# Interface edits in a minibinder against FrhD

The target is FrhD from Methanosphaera.

Target sequence: MSYNHENLIVGCGNILFGDDGFGPKVIEYMKENNVEIPGDTCLIDGGTSAPHYIFTLPQDKWKNIIIIDIALLNKKPGTIEVLNLNQVKEEDRYMDIHGISATYPLHDLEDRINIQIVGCQPENVPQDMDLELTETLNASIPEAVEITIKLLNKMLK

Starting binder: KKYTKEEKIKKILEVFVKEVNDKLEMREELEKDEDSTPENIELVDEMIEFIVEKHLKTLIKVINE

Folding the sequences together gives this model.
Amino acid sequence: MSYNHENLIVGCGNILFGDDGFGPKVIEYMKENNVEIPGDTCLIDGGTSAPHYIFTLPQDKWKNIIIIDIALLNKKPGTIEVLNLNQVKEEDRYMDIHGISATYPLHDLEDRINIQIVGCQPENVPQDMDLELTETLNASIPEAVEITIKLLNKMLK
Amino acid sequence: KKYTKEEKIKKILEVFVKEVNDKLEMREELEKDEDSTPENIELVDEMIEFIVEKHLKTLIKVINE
Repeated sequence: MSYNHENLIVGCGNILFGDDGFGPKVIEYMKENNVEIPGDTCLIDGGTSAPHYIFTLPQDKWKNIIIIDIALLNKKPGTIEVLNLNQVKEEDRYMDIHGISATYPLHDLEDRINIQIVGCQPENVPQDMDLELTETLNASIPEAVEITIKLLNKMLK
Repeated sequence: KKYTKEEKIKKILEVFVKEVNDKLEMREELEKDEDSTPENIELVDEMIEFIVEKHLKTLIKVINE
């Protein structure tokens, strides 16, 4: 049962298009390196699915959700920031395409579920298929993991 | 040039199958969960339709290269 946990870390994006695969690649890295994850926490490769649809399970099952994705931060590539749903801008096409932009289902959960986003500034999301992250974003994966674990520890307090 | 057309198609299908299977597992769990609603099931079915449409567009683009 992949969703029957108190906490969820979900990587969102499309691994077929360069840096848009960052979220799923962070999840893969955490699994392959057996990263120690605090609490009753599930790691999910959310793929191209909109995150607000991933919360279709009965809403009393989750306490904390961390979404890992690329984001238009207007910063140098590889920069990572922690965002809440109110900080997600409407013009961020990556967040919007992945369903992270402020939508009705996600905002209705904010009172009962703590939802945070670990967003990384992409370097290149090509129009043609590219199965690899840029070197810049690949190098940012360990930092994304560190930030995610620190964030989860804060959320568990 | 980095990938043959065949390699691209194979990878697209692998991603598609994984994403659909993940949602079918979610759907099965919801069907067994007494707290789930018909709306929960409809949302999963909508997500499956979205997954199909997205990867079909990608596949068509690659086939026409």

Every structure and outcome here is computed, not measured in an assay.

## The first helix and its surroundings

The first candidate combines V15I and K18R. Binder Val15 rests against target Ile15 and Leu16, while Lys18 forms a salt bridge with target Asp45. The model predicts impaired binding. Isoleucine keeps valine's partners, but arginine drops the bridge and binder Glu19 loses target Thr48, suggesting that these polar links matter.

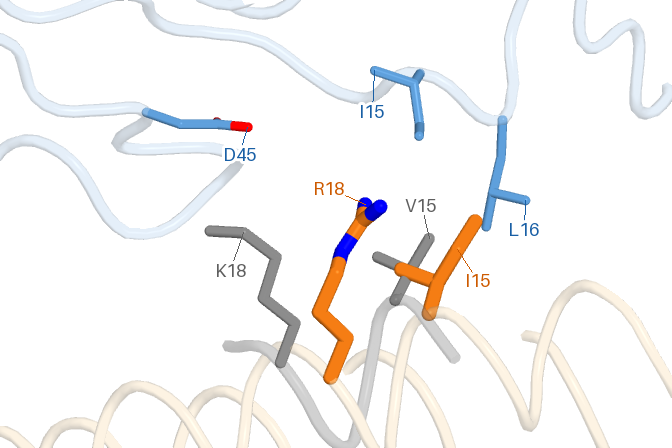
V15I and K18R beside target Ile15, Leu16 and Asp45, with old side chains gray, new ones orange and target residues blue. The close-ups each come from a single predicted structure, whose polar contacts are dashed; a bond that most other predictions lack is treated as absent in the text.

E19A replaces the glutamate hydrogen-bonded to target Thr48, and E46P a residue without lasting target contact. Together they are predicted to disfavor binding. Alanine cannot make those bonds, and the Asp45 bridge also disappears; proline may additionally strain the second helix.

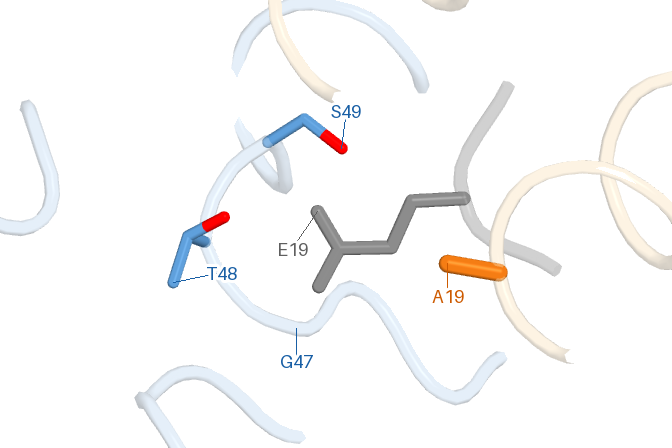
E19A near target Gly47, Thr48 and Ser49.

K8F and L30R alter residues lying against target Met129 and Pro58, respectively. Against the running best, this variant loses heavily on predicted affinity. The model cannot place the binder reliably, so contacts offer no explanation.

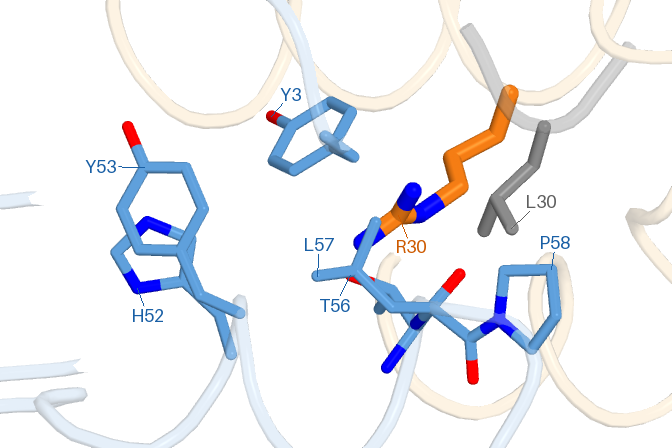
L30R near target Tyr3, Leu57 and Pro58.

## The face toward Tyr53 and the flanking loops

L43G and M47G remove second-helix side chains, Leu43 touching target Thr56 and Met47 touching target Ser49 and Tyr53. The pair seems, computationally, to help binding and becomes the running best. The glycines only graze the target, but binder Phe50 now reaches target Thr48. Although glycine usually destabilizes helices, removing bulk may let this one sit closer.

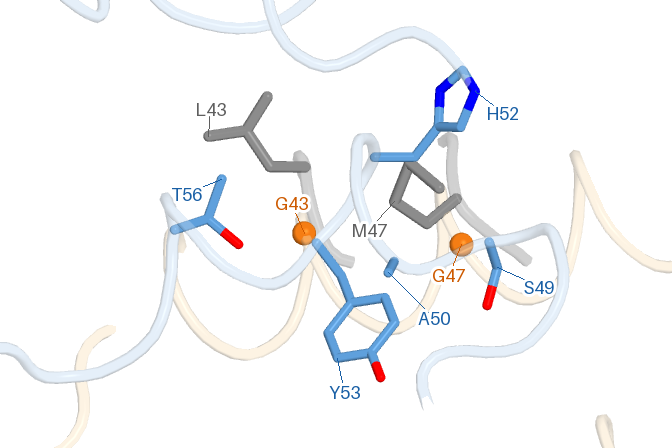
L43G and M47G facing target Ser49, His52, Tyr53 and Thr56.

K8F returns with E39Y; binder Lys8 touches target Met129, and Glu39 skims target Thr56. The binder is predicted to hold the target far less firmly. The rings engage these same partners, with Phe8 adding target Leu131, but binder Tyr3 loses its hydrogen bond to the Leu131 backbone, perhaps through crowding.

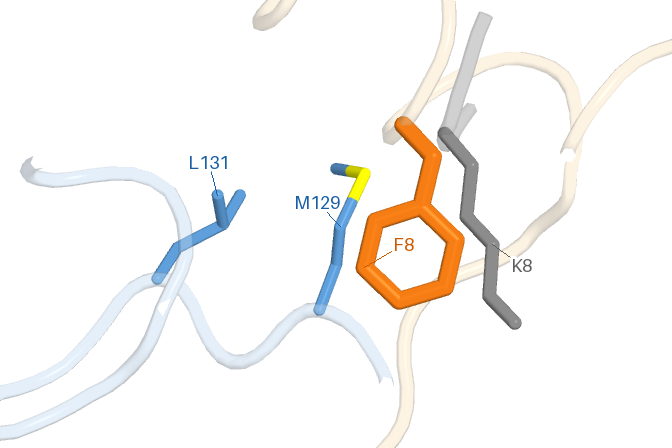
K8F beside target Met129 and Leu131.

Y3P replaces that tyrosine, which also leans on target Met129 and Leu131, while K18R again replaces the partner of target Asp45. The model indicates impaired binding. Proline makes no lasting contact and arginine again misses Asp45, losses that apparently outweigh a new salt bridge between binder Lys61 and target Asp128.

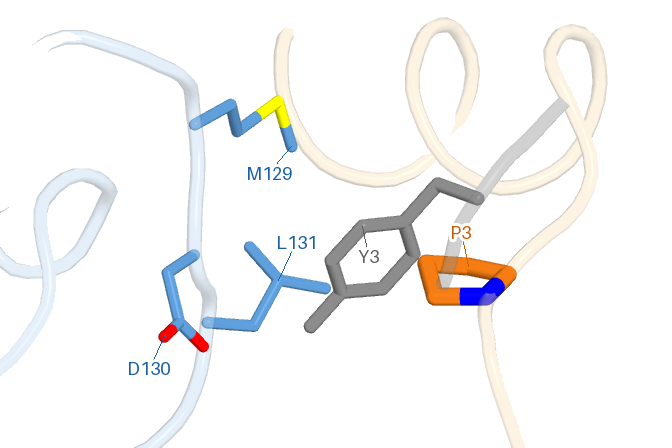
Y3P near target Met129, Asp130 and Leu131.

K23L changes a lysine that lies against and hydrogen-bonds to target Tyr53; I48L changes a residue away from the target. These edits favor binding in the prediction, and both are carried forward. Leu23 keeps the ring contact without the hydrogen bond, possibly sparing the cost of burying a charge. Binder Leu48 remains out of contact but could contribute through the fold.

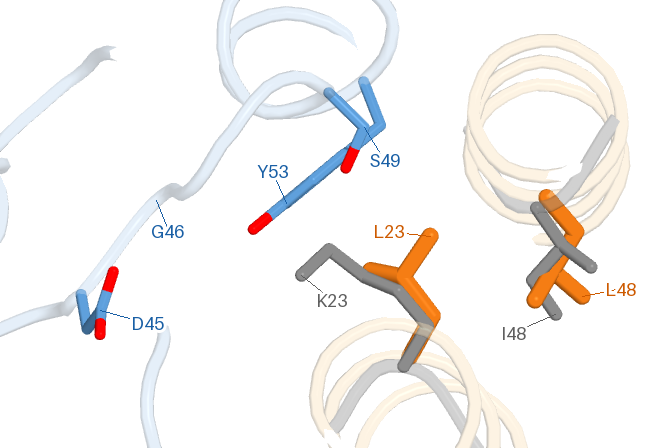
K23L and I48L with target Asp45, Gly46, Ser49 and Tyr53.

## The target's N-terminus and central surface

F16M alters a residue without stable target contact, and E29D shortens a glutamate that touches target Met1 and hydrogen-bonds to the Ser2 backbone. The variant loses to the running best on predicted affinity. Met16 stays out of contact, while Asp29 bonds to target Tyr3 instead of Ser2. Binder Leu30 and Asp33 lose that tyrosine, suggesting a less favorable arrangement of the target's N-terminus.

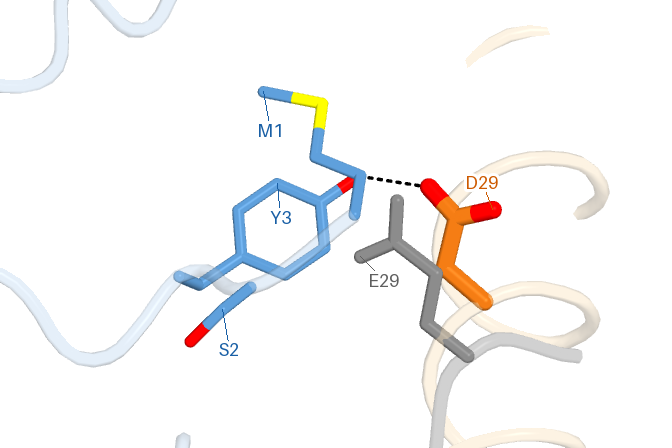
E29D in the F16M background, beside target Met1, Ser2 and Tyr3.

E29D is next paired with E39A, which trims a side chain brushing target Thr56. The computed effect seems harmful. Ala39 still brushes Thr56, and Asp29 now bonds to the target's Met1 backbone. The same Tyr3 contacts vanish, pointing toward the shared aspartate without isolating it.

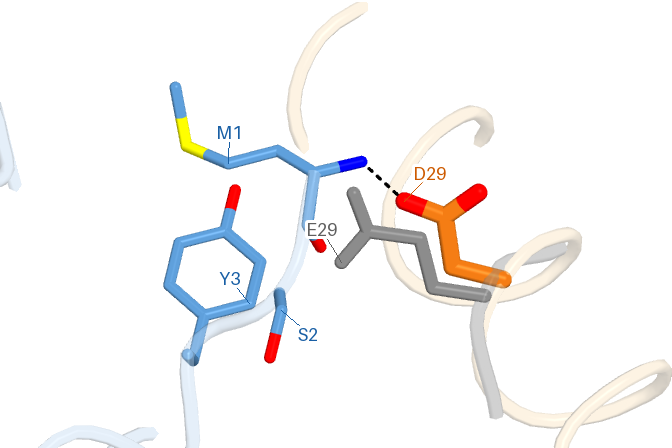
E29D in the E39A background, beside target Met1, Ser2 and Tyr3.

L23F enlarges the residue against target Tyr53, and H55Q replaces a histidine lightly touching target Asn14, Leu16 and Thr48. The predicted hold is much weaker. Phe23 still meets Tyr53, but Gln55 skims only Leu16, and binder Thr58 leaves target Phe17. Either edit might disturb the seating of the helices.

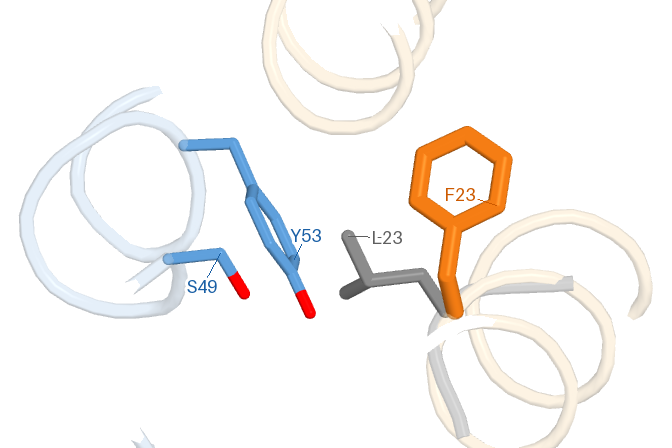
L23F beside target Ser49 and Tyr53.

K11F and E29M make two positions hydrophobic: Lys11, against target Leu131, and Glu29, at target Met1 and Ser2. The model returns impaired binding. Phe11 adds target Met129 and Met29 spreads across the target's first three residues, but this extra contact may not repay the lost Ser2 hydrogen bond.

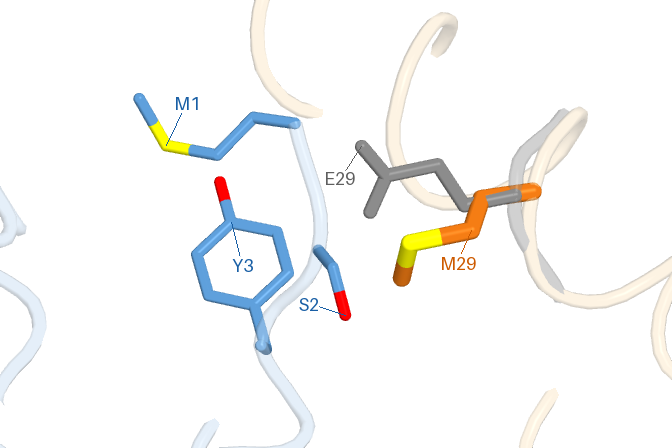
E29M beside target Met1, Ser2 and Tyr3.

N40I replaces an asparagine that bonds to the target's Thr56 backbone and touches Pro58, while H55V changes the histidine near target Leu16. The combination is predicted to disfavor binding strongly. Ile40 meets target Leu57 instead and Val55 loses contact. Neither side chain can hydrogen-bond, which may explain the decline.

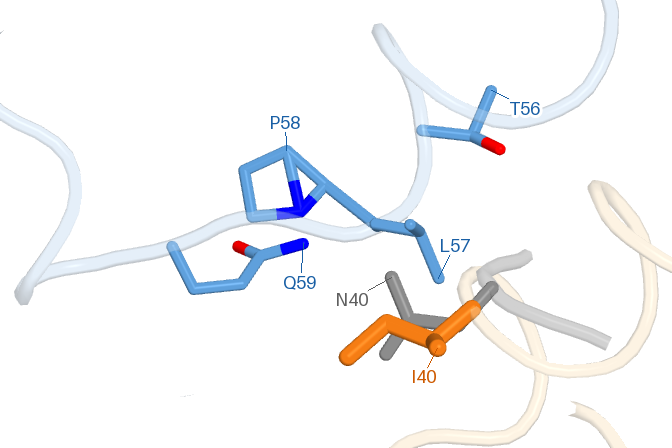
N40I near target Thr56, Leu57 and Pro58.

K11W and V15W put tryptophans where binder Lys11 meets target Leu131 and Val15 meets target Ile15 and Leu16. This variant falls far behind the running best on predicted affinity. Trp11 adds target Met129, while Trp15 reaches target Gly47 and bonds to Asn14. These gains do not explain the result, though bulky rings could wedge the surfaces apart, and binder Glu29 does lose target Met1.

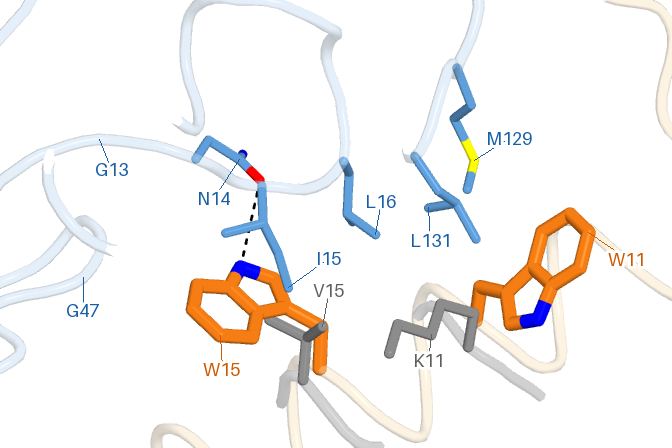
K11W and V15W with target Asn14, Ile15, Leu16, Met129 and Leu131.

## The second helix and the Thr48 region

G43A and V44H enlarge residues that both graze target Tyr53 and Thr56. In the model, they seem to hurt binding. Ala43 only skims Thr56, while His44 hydrogen-bonds to target His52. Binder Glu29 and Leu30 lose contacts with the target's N-terminus, suggesting that added bulk changes the fit.

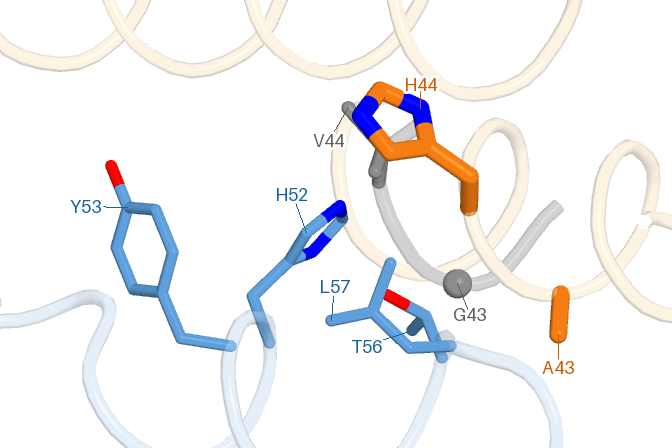
G43A and V44H facing target His52, Tyr53, Thr56 and Leu57.

E19S shortens the partner of target Thr48, and G47S adds a side chain near target Ser49, His52 and Tyr53. The binder is expected to hold much less firmly. Neither serine maintains contact, and binder Phe50 and Thr58 lose target Thr48 and Phe17, respectively. Serine is probably too short to replace Glu19.

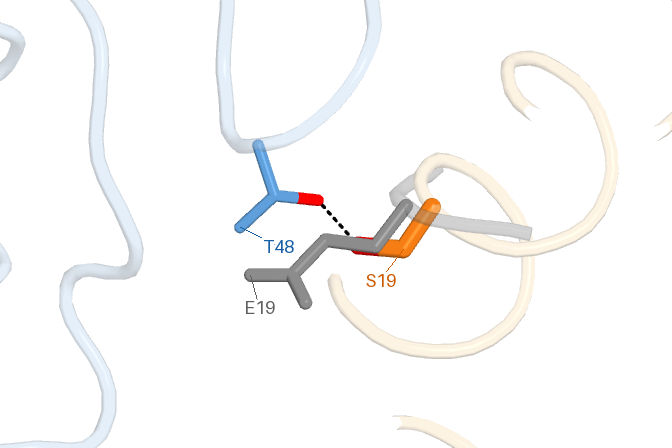
E19S near target Thr48, with the old binder laid onto the new pose.

E29V replaces the glutamate at target Met1 and Ser2, while G47K lengthens the glycine facing target Ser49 and His52. The model predicts greatly impaired binding. Lys47 bonds to the target's Thr48 backbone, but the pose shifts: Val29 meets target Leu57, and binder Leu30 leaves target Tyr3 and Pro58. The lysine may need more room than the original pose allows.

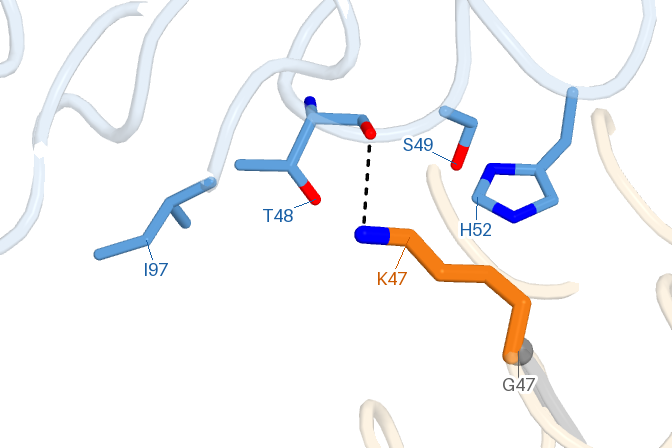
G47K near target Thr48, Ser49 and His52, with the old binder laid onto the new pose.

K8F, beside target Met129, now accompanies N40Y, which replaces the asparagine bonded to target Thr56. The pair strongly disfavors binding in the prediction. Phe8 keeps Met129 and Tyr40 lies against target Leu57 and Pro58, but the Thr56 bond is gone. Every candidate carrying Phe8 or lacking Asn40 has fared much worse, making both edits suspect.

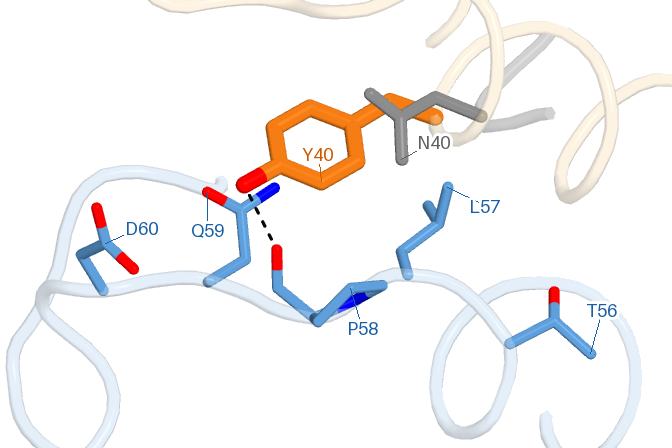
N40Y near target Thr56, Leu57 and Pro58.

E19R reverses the charge at target Thr48, and K61S shortens a lysine bonded to the target's Gln127 backbone. Against the running best, the variant loses heavily on predicted affinity. Arg19 turns to a salt bridge with target Asp45, and Ser61 disengages. The bridge apparently cannot offset the lost hydrogen bonds.

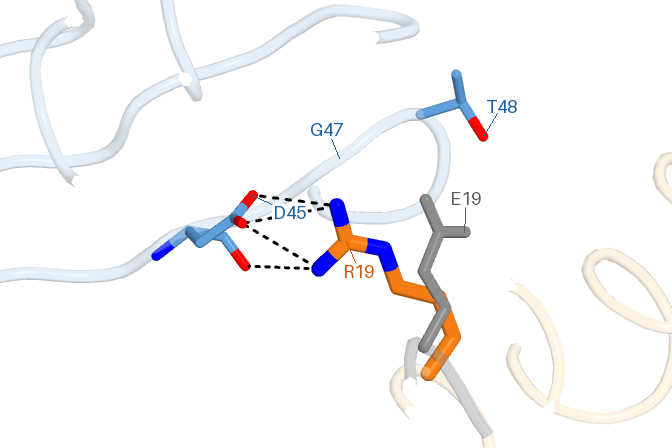
E19R near target Asp45, Gly47 and Thr48.

## What the target favors

The best design carries L43G, M47G, K23L and I48L. Its interface is confidently modelled, and its predicted binding is far better than that of the starting binder.

Final binder: KKYTKEEKIKKILEVFVKEVNDLLEMREELEKDEDSTPENIEGVDEGLEFIVEKHLKTLIKVINE

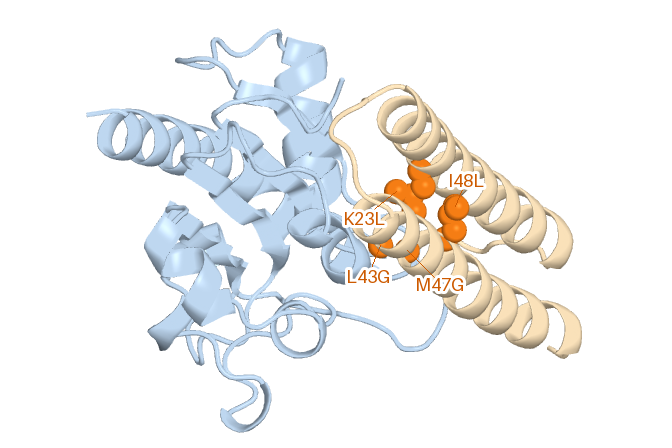
The final complex, with the target pale blue, the binder pale orange and side chains that differ from the start as orange spheres.

Because the edits came in pairs, individual preferences remain inferences. The predictions favor polar side chains of suitable reach: binder Glu19 for target Thr48, Lys18 for Asp45, Asn40 for the Thr56 backbone and Glu29 for the Ser2 backbone. Binder Tyr3 and Lys61 secure the target's backbone at Leu131 and Gln127, respectively.

They also favor moderate hydrophobic side chains, with binder Ile12 and Val15 at target Leu16, Leu23 and Met26 at Tyr53, and Leu30 at Pro58. Glycines at binder positions 43 and 47 appear to leave useful room while Phe50 covers target Thr48, Ser49 and His52. The predictions argue against new aromatics at binder positions 8, 11, 15, 23 and 40, added bulk at 43, 44 and 47, replacing His55, and trading the polar anchors for more hydrophobic contact.